Interviewer: Which part of the target does the binder cover?

Designer: A mixed surface on a sigma-70 family RNA polymerase sigma factor from *Streptococcus suis*. One helix offers leucines edged by acidic residues, a loop offers a glutamate and an arginine side by side, and the next helix offers more glutamates and another leucine. The binder is a nanobody. A good partner has to cover the greasy patches and answer the charges.

Interviewer: Here are the two starting chains, each numbered straight along the sequence shown, not by an antibody scheme.
Target: MIKRTEWLVERFDSDIKLKGLECQLNAVEATIELLDDTMKLVFELRWIHERTPEENAELTGTSLKSTQKRLERIIEIFADYWGWT
Starting nanobody: QVQLVESGGGLVQAGGSLRLSCAASGYTDRIIYMGWYRQAPGKERELVAGIFIASGTTYYADSVKGRFTISRDNAKNTVYLQMNSLKPEDTAVYYCAALLPSRRYGIYWGQGTQVTVSS

Co-folded model of the target and the binder:
């Protein structure tokens, strides 16, 4: 009895956490869809695959300075979407 | 180490088609991304198309969207660039690149293949 009750509580807590993570993931995906193709590639390289700004610039065929501006703009878009600004 | 060999370049008339291949060999099971790039004389190298290997997600430069298609052969560690409706402006040396996991720098480049589009 006691073990089953604790199991049900832990399962419910886990399901609630998972639904919370799904909500955050959907918000990230929605924000990514606001980006054009170049900006999506910049995002994926930087934050999904953790590549350096230099590698990002090389793989997107742009200057390091342009890449850094794109990274900043992506951060600003997310900040606006999430109400940080 | 990863080695990349491009093939399929050549001379073609405007409006024609070519298919480029990039065969990867060596330590290929960890490739994250492969892409096609081009460099015309006197210009900087620019992105043409890229593909992330695990997801299959593709990206294209605006100048080639609707005309070029990047794809991969699941069995052969080969990516292709199907180039349709070719224009003289597409004339360049085309390079393949691959990205592997690395702490510092994980980009590998091929030697390039010439594509010449005559009017």
């Amino acid at each position: 009895m006691i073990k089953r009750t604790e199991w049900l509580v832990e399962r419910f807590d886990s399901d609630i956490k998972l639904k919370g993570l799904e909500c955050q993931l959907n918000a990230v995906e929605a924000t990514i869809e606001l980006l054009d193709d170049t900006m999506k590639l910049v995002f994926e390289l930087r934050w999904i695959h953790e590549r350096t700004p230099e590698e990002n610039a090389e793989l997107t065929g742009t200057s390091l300075k342009s890449t850094q501006k794109r990274l900043e703009r992506i951060i600003e878009i997310f900040a606006d979407y999430w109400g940080w600004t | 180490q990863v080695q990349l060999v491009e093939s399929g370049g050549g001379l073609v008339q405007a409006g024609g088609s070519l298919r480029l291949s990039c065969a990867a060999s060596g330590y290929t099971d960890r490739i994250i991304y492969m892409g096609w790039y081009r460099q015309a004389p006197g210009k900087e190298r620019e992105l043409v198309a890229g593909i992330f290997i695990a997801s299959g997600t593709t990206y294209y430069a605006d100048s080639v969207k609707g005309r070029f298609t990047i794809s991969r052969d699941n069995a052969k560690n080969t990516v292709y660039l199907q180039m349709n409706s070719l224009k003289p402006e597409d004339t360049a040396v085309y390079y393949c690149a691959a990205l592997l996991p690395s702490r510092r720098y994980g980009i590998y480049w091929g030697q390039g293949t010439q594509v010449t589009v005559s009017s």
What holds them together at the outset, and how firm is that knowledge?

Designer: Nothing here was measured in a laboratory; the structures and the effects on binding are all computed predictions, and whether any version really binds is unknown. In the starting model, the binder's Phe52, in CDR2, covers target Leu41, Glu44, Leu45 and His49. CDR3 reaches the loop at Arg51 and the helix carrying Glu55, Glu58 and Leu59. This design is the first baseline.

Interviewer: How's binding affected by p.Tyr105Trp/p.Ile107Val, both in CDR3?

Designer: Very negatively, by prediction. In the baseline, Tyr105 hydrogen-bonds to target Glu58 and lies against it, while Ile107 touches Glu55, Glu58 and Leu59. For the mutant, the model settles on no trustworthy placement, so the new contacts can't be read. Both replacements are still hydrophobic, and the contacts don't explain so large a drop. The baseline stays.

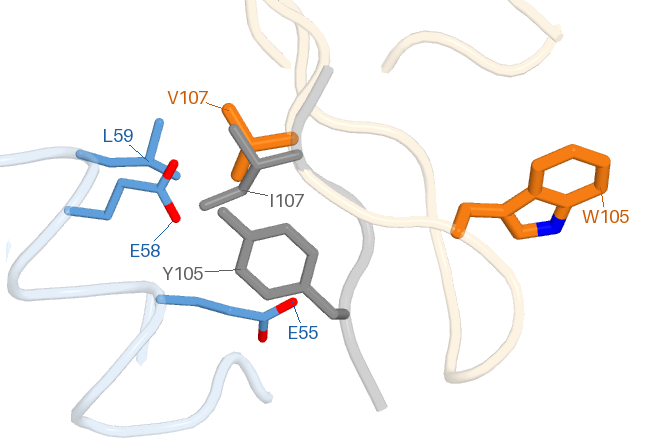
Close-up of p.Tyr105Trp/p.Ile107Val near target Glu55, Glu58 and Leu59, with the old side chains gray, the new ones orange and the target's residues blue. The close-ups each come from a single predicted structure, whose polar contacts are dashed; the description keeps to bonds found in a majority of the models.

Interviewer: Sorry for my English, but I want to ask: after the p.Phe52Val/p.Gly106Ser mutations, in CDR2 and CDR3, is the binding to the target going down?

Designer: Yes, it's predicted to go down a long way. Phe52 covers Leu41, Glu44, Leu45 and His49; Val52 keeps only Glu44. Gly106 gives up its backbone hydrogen bond to Glu55, and Ser106 makes only slight contact there. Valine is smaller and has no ring, which probably leaves the leucine patch poorly covered, though the two mutations can't be separated. The baseline is unchanged.

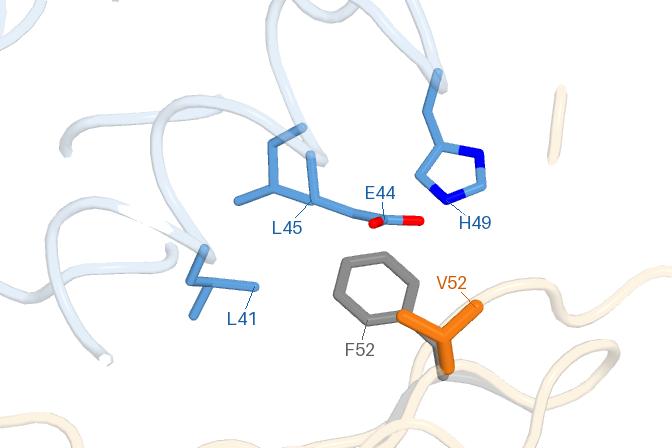
Close-up of p.Phe52Val near target Leu41, Glu44, Leu45 and His49.

Interviewer: Suppose someone swapped in p.Tyr33Ala/p.Ser102Arg, one in CDR1 and one in CDR3. Would that be an upgrade for binding?

Designer: No, a severe downgrade, the predictions say. Tyr33 rests on target Leu59, and Ser102 uses its backbone to hydrogen-bond with Arg51. The mutant has no dependable modelled position. One likely factor is charge: Arg102 puts a positive side chain near the target's own arginine. Losing the Tyr33 ring may matter as much. The baseline stands.

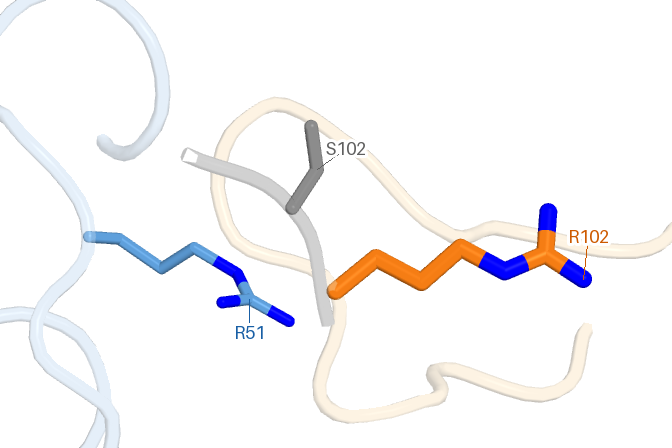
Close-up of p.Ser102Arg near target Arg51.

Interviewer: Does p.Gly106Ala/p.Ile107Val, two neighbors in CDR3, help or hurt?

Designer: It hurts, by prediction, though less drastically than the mutants so far. Oddly, the listed contacts survive: Ala106 keeps the backbone hydrogen bond to Glu55, and Val107 still touches Glu55, Glu58 and Leu59. The binder's Tyr33 even picks up Leu41. The contacts therefore don't account for the loss, and the baseline remains.

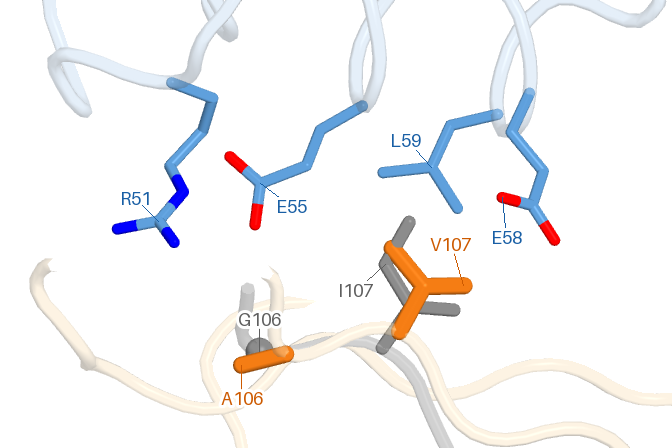
Close-up of p.Gly106Ala/p.Ile107Val near target Arg51, Glu55, Glu58 and Leu59.

Interviewer: Does the p.Ile32Phe/p.Leu99Ile variant, changed in CDR1 and CDR3, bind the target more tightly than the baseline does?

Designer: No, far less tightly, according to the prediction. Ile32 sits against target His49, and Leu99 against Arg51 and Leu59. With both changed, the model can't place the binder reliably. All four side chains are hydrophobic, so polarity isn't the answer; the cause stays open. Neither mutation is kept.

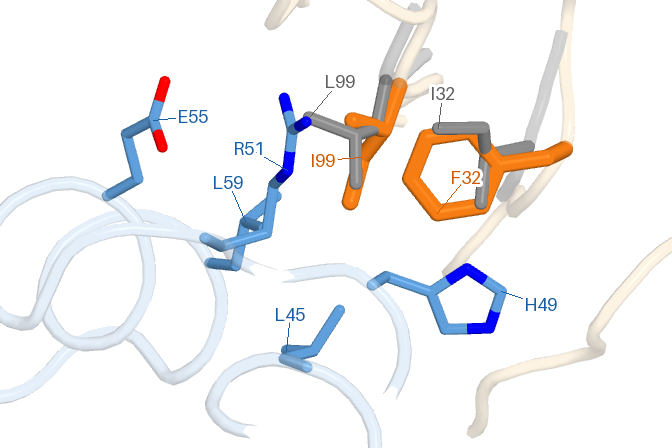
Close-up of p.Ile32Phe/p.Leu99Ile near target Leu45, His49, Arg51, Glu55 and Leu59.

Interviewer: How's binding affected by p.Phe52Gly/p.Thr57Asp, both in CDR2?

Designer: Very negatively, in the predictions. Phe52 is the broad contact on Leu41, Glu44, Leu45 and His49, while Thr57 only grazes Glu44. The mutant has no pose worth trusting. Glycine has no side chain to cover the leucines, which is a likely part of the trouble. Asp57 also brings a negative charge toward a glutamate, so the blame can't be divided. The baseline holds.

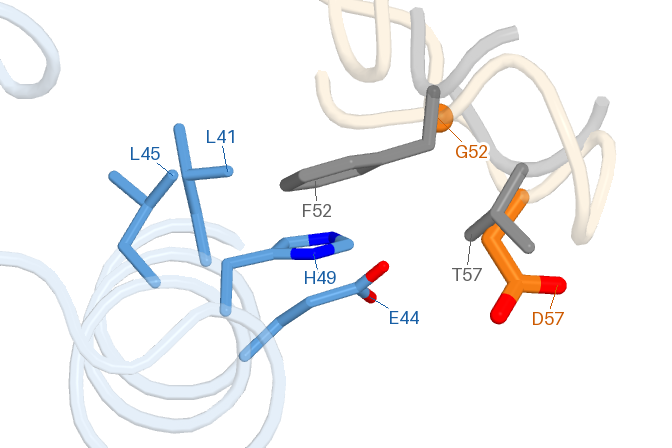
Close-up of p.Phe52Gly/p.Thr57Asp near target Leu41, Glu44, Leu45 and His49.

Interviewer: Sorry for my English again: after p.Ile32Val/p.Ser102Lys, in CDR1 and CDR3, is the binding to the target going down?

Designer: Yes, it goes down in the prediction, clearly but not hugely. Val32 still touches His49. Lys102 gains a salt bridge with target Glu50, and the binder's Leu100 takes up a backbone hydrogen bond to Arg51. But Tyr105 loses Glu58, and Gly106 loses its backbone hydrogen bond to Glu55. The new salt bridge probably doesn't repay those losses. The baseline stays as it was.

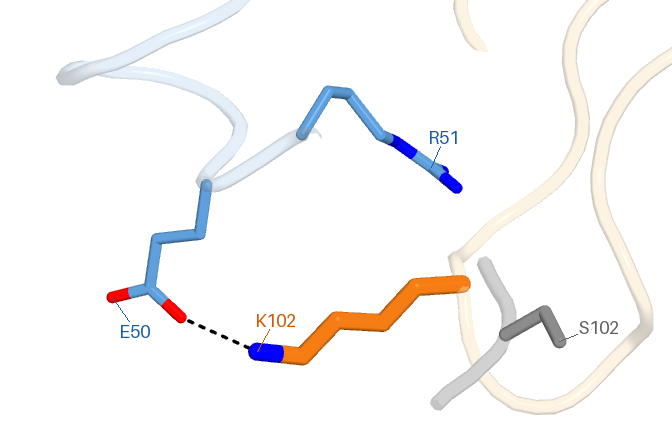
Close-up of p.Ser102Lys near target Glu50 and Arg51.

Interviewer: Suppose someone swapped in p.Tyr105Asn/p.Gly106Arg in CDR3. Would that be an upgrade?

Designer: No, a large downgrade, as predicted. Tyr105 hydrogen-bonds to and packs against Glu58, and Gly106 offers its backbone to Glu55. No reliable arrangement emerges for the mutant. An arginine near two glutamates sounds attractive on charge alone, but that evidently isn't enough here. Asparagine lacks tyrosine's aromatic ring, which may contribute. The baseline is kept.

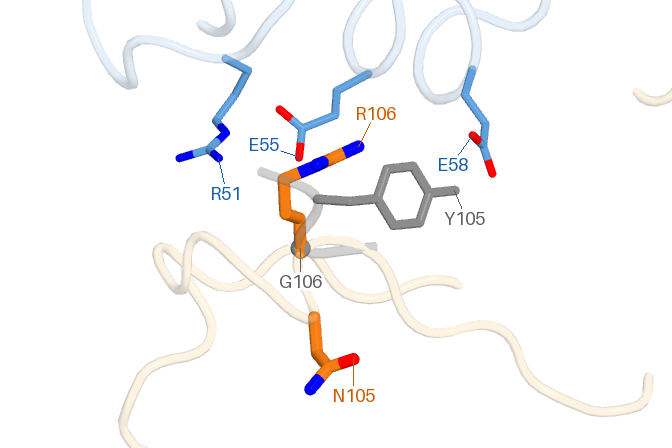
Close-up of p.Tyr105Asn/p.Gly106Arg, with the variant laid onto the earlier design's pose, near target Arg51, Glu55 and Glu58.

Interviewer: Does p.Phe52Asn/p.Pro101Trp, in CDR2 and CDR3, help or hurt?

Designer: It hurts badly, by prediction. Phe52 again gives up its place over Leu41, Glu44, Leu45 and His49, and Pro101, which lightly touches Arg51, becomes a much bulkier residue. The modelled position is too uncertain to read. Asparagine is polar, a poor match for leucines, though Trp101 could share the blame. The baseline is the same.

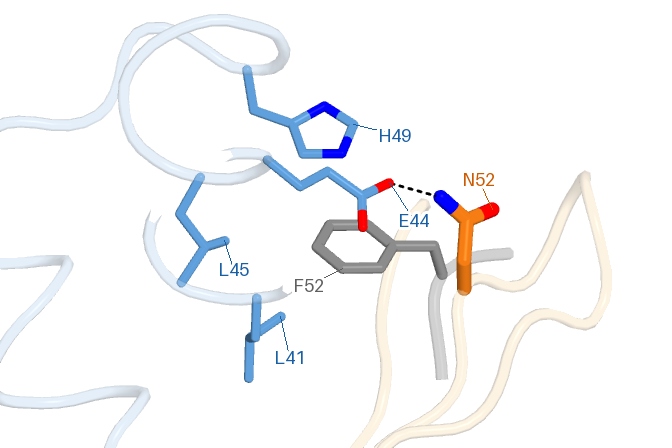
Close-up of p.Phe52Asn near target Leu41, Glu44, Leu45 and His49.

Interviewer: Does the p.Leu99Phe/p.Arg104Lys variant, both in CDR3, bind more tightly than the baseline?

Designer: No, much less tightly, the model predicts. Leu99 lies on Arg51 and Leu59, while Arg104 makes only slight contact with Thr52 and Glu55. The mutant can't be placed with confidence. Lysine keeps the positive charge, so the larger ring at 99 may be the harder change to absorb, but that is only a guess. The baseline doesn't move.

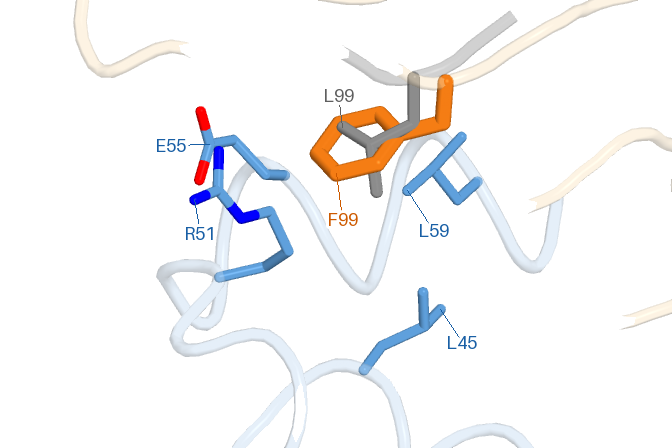
Close-up of p.Leu99Phe near target Leu45, Arg51, Glu55 and Leu59.

Interviewer: How's binding affected by p.Tyr33Trp/p.Arg104Gly, in CDR1 and CDR3?

Designer: Positively, by prediction. Trp33 leaves Leu59 and lies on target Leu41 instead; Gly104 makes only light contact, with Arg51 and Glu55. Nearby, the binder's Tyr59 swaps its hydrogen bond to Glu44 for one to Thr38 and leaves Lys40, and Tyr60 loses a backbone hydrogen bond to Asp37. Tryptophan's larger aromatic surface probably suits Leu41, but Gly104 may deserve some credit. Both mutations carry forward into a new baseline.

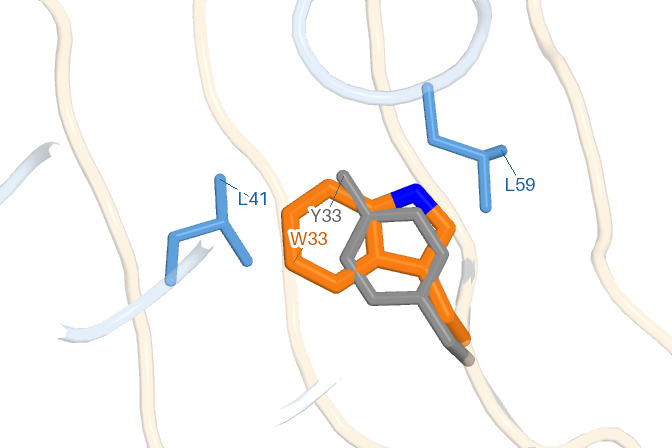
Close-up of p.Tyr33Trp near target Leu41 and Leu59.

Interviewer: Sorry for my English: after p.Tyr59Phe/p.Gly104Pro on that new baseline, in CDR2 and CDR3, is the binding to the target going down?

Designer: No, it goes up instead, in the predictions. Phe59 loses the hydrogen bond to Thr38 but stays against Asp37 and Leu41. Pro104 itself barely reaches Glu55. Around it, Pro101 gains a backbone hydrogen bond to Arg51, and the binder's Arg103 gains a salt bridge with Glu50, despite sitting close to the like-charged Arg51. Tyr105 lets go of Glu55. Proline restricts the backbone, so it may help hold the loop in a useful shape. The two effects can't be separated, and both mutations join the baseline beside Trp33.

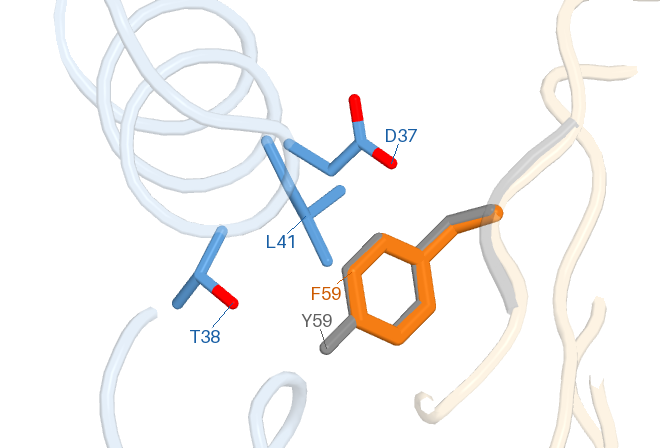
Close-up of p.Tyr59Phe near target Asp37, Thr38 and Leu41.

Interviewer: Suppose someone swapped in p.Arg103Pro/p.Ile107Leu in CDR3. Would that be an upgrade?

Designer: No, a steep downgrade, by prediction. The Arg103 side chain forms a salt bridge with Glu50 and also hydrogen-bonds to that residue's backbone. Ile107 touches Glu55, Glu58 and Leu59. The mutant's placement isn't dependable. Proline carries no charge to answer Glu50, a likely reason, though Leu107 isn't cleared. The baseline keeps Arg103 and Ile107.

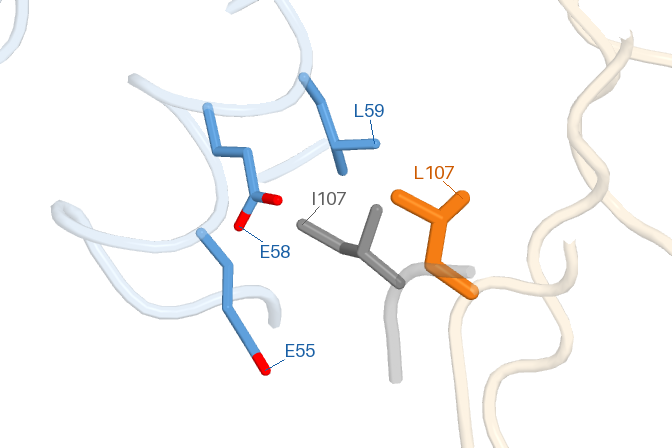
Close-up of p.Ile107Leu near target Glu55, Glu58 and Leu59.

Interviewer: Does p.Ser102Lys/p.Tyr105His in CDR3 help or hurt?

Designer: Neither; predicted binding is about the same. Lys102 keeps the backbone hydrogen bond to Arg51, which doesn't depend on the side chain. His105 keeps the hydrogen bond to Glu58 but loses the packing against it. Histidine is also a polar ring, which may be why the swap is tolerated. With no gain, the baseline stays.

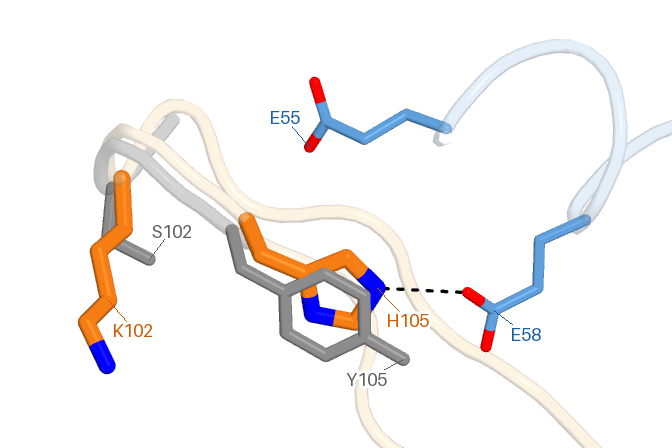
Close-up of p.Ser102Lys/p.Tyr105His near target Glu55 and Glu58.

Interviewer: Does the p.Pro101Asp/p.Tyr105Trp variant, again in CDR3, bind the target more tightly than the baseline does?

Designer: No, far less tightly, as modelled. Pro101 and Ser102 both lose their backbone hydrogen bonds to Arg51, Arg103 loses its salt bridge with Glu50, and Trp105 finds no steady contact. Asp101 has the opposite charge to Arg51 yet only brushes it. The disruption spreads along the loop, perhaps because proline's rigidity is gone. The baseline is retained.

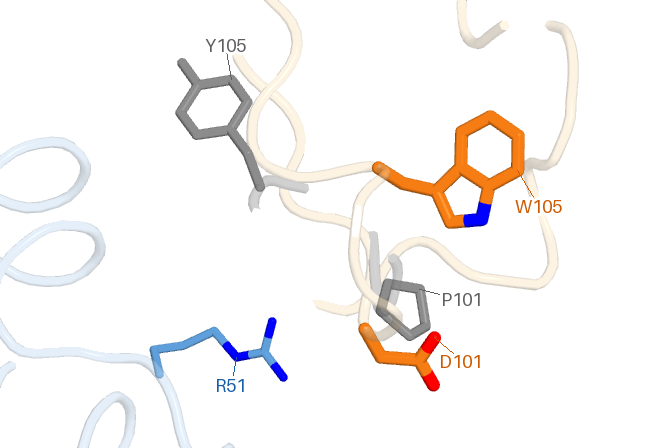
Close-up of p.Pro101Asp/p.Tyr105Trp near target Arg51, with the old binder laid onto the new pose.

Interviewer: How's binding affected by p.Tyr105Trp/p.Ile107Val, the first pair, now on this baseline?

Designer: It isn't, really, according to the predictions. Trp105 trades the hydrogen bond to Glu58 for packing against Glu54, Glu55 and Glu58, and Val107 keeps all of Ile107's contacts. The broader ring contact may offset the lost hydrogen bond. The same pair looked very harmful on the starting design, so the surrounding residues matter. The baseline keeps Tyr105 and Ile107.

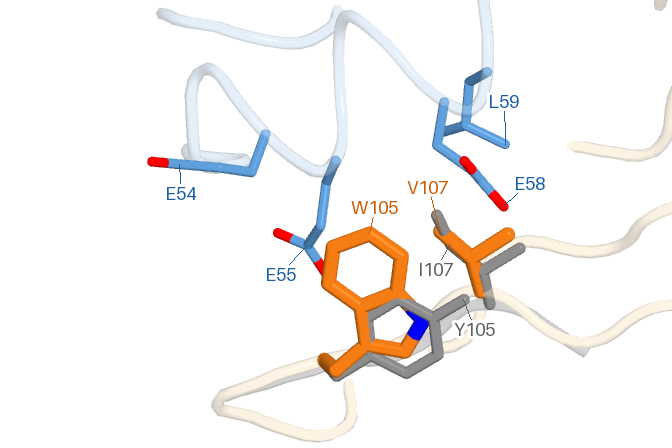
Close-up of p.Tyr105Trp/p.Ile107Val near target Glu54, Glu55, Glu58 and Leu59.

Interviewer: Sorry for my English: after p.Phe52Leu/p.Phe59Thr, both in CDR2, is the binding to the target going down?

Designer: Yes, far down, by prediction. Phe52 covers Leu41, Glu44, Leu45 and His49; Phe59 covers Asp37 and Leu41. No trustworthy pose replaces them. Leucine stays hydrophobic but threonine is small and partly polar, and two aromatic rings vanish together, which probably strips cover from Leu41. Which loss weighs more is unknown. The baseline stays.

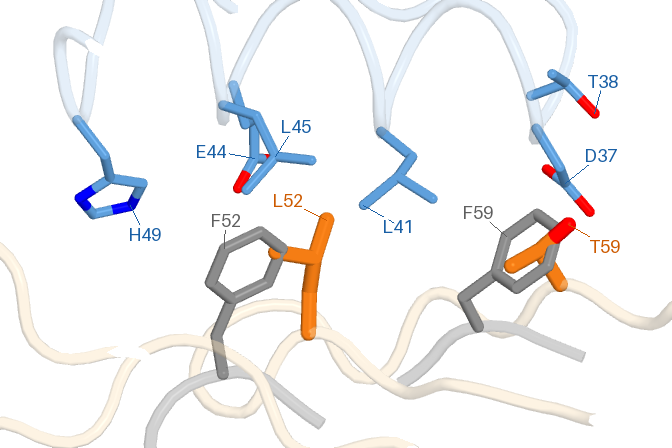
Close-up of p.Phe52Leu/p.Phe59Thr near target Asp37, Thr38, Leu41, Glu44, Leu45 and His49.

Interviewer: Suppose someone swapped in p.Phe59Asn/p.Arg103Phe, in CDR2 and CDR3. Would that be an upgrade?

Designer: No, a major downgrade, the predictions suggest. Phe59 gives up Asp37 and Leu41, and Arg103 gives up Glu50. The model offers no firm position for the mutant. Each swap mismatches its surroundings: a polar side chain faces a leucine, and an uncharged one faces a glutamate. Either could be to blame. The baseline is unchanged.

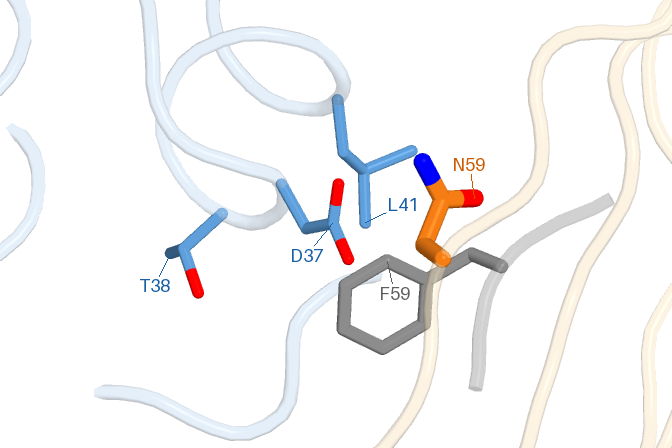
Close-up of p.Phe59Asn near target Asp37, Thr38 and Leu41.

Interviewer: Does p.Ile32Asn/p.Arg103His, in CDR1 and CDR3, help or hurt?

Designer: It hurts a great deal, by prediction. Asn32 still touches His49, but His103 has no steady contact, so the links to Glu50 go. Pro101 also loses its backbone hydrogen bond to Arg51, while Tyr105 gains only Glu55. Histidine is shorter than arginine and less reliably charged, a plausible reason. The baseline survives.

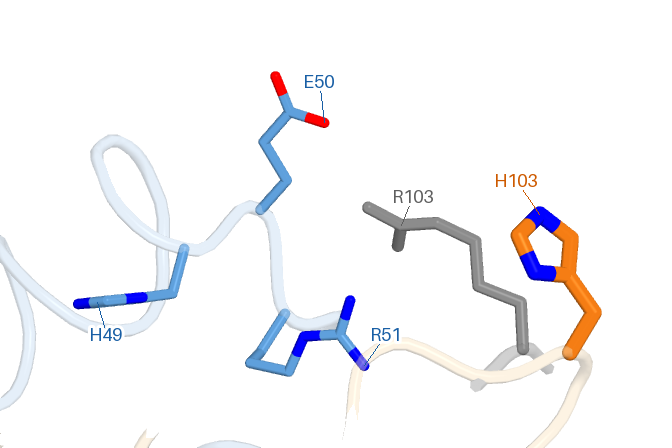
Close-up of p.Arg103His near target His49, Glu50 and Arg51.

Interviewer: So where does that leave the design?

Designer: The best design is the baseline carrying p.Tyr33Trp/p.Tyr59Phe/p.Arg104Pro. It is predicted to bind far better than the start, with moderate confidence in its modelled interface.
Final nanobody: QVQLVESGGGLVQAGGSLRLSCAASGYTDRIIWMGWYRQAPGKERELVAGIFIASGTTFYADSVKGRFTISRDNAKNTVYLQMNSLKPEDTAVYYCAALLPSRPYGIYWGQGTQVTVSS

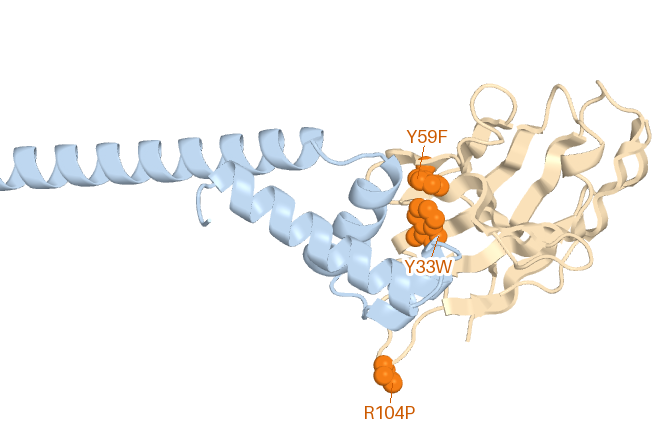
The whole final complex, with the target pale blue, the binder pale orange and the side chains that differ from the start as orange spheres.

Interviewer: What does this target want from a binder?

Designer: The predictions favor aromatic cover over the first helix: Phe52 across Leu41, Leu45 and His49, with Trp33 and Phe59 also on Leu41. Valine, glycine, asparagine and leucine at 52 all came with large predicted losses, though always beside a second mutation. Small or polar side chains at 59 fared badly too, with the same caveat.

At the loop, they favor a long, positive side chain at 103 for Glu50; proline, phenylalanine and histidine all accompanied large losses. Position 102 can take lysine if its backbone still reaches Arg51, while proline at 101 and 104 goes with a loop that makes these contacts.

On the second helix, an aromatic residue at 105 suits Glu58, and tyrosine, histidine and tryptophan can look equivalent, depending on the background. Ile107 can become valine in the later background. Gly106 is best left alone, since alanine, serine and arginine all appeared in losing pairs, as did both replacements of Leu99 and all three of Ile32.

What to avoid is uncovering the leucines, removing the charge that meets Glu50, or trusting one new salt bridge to pay for a disturbed CDR3.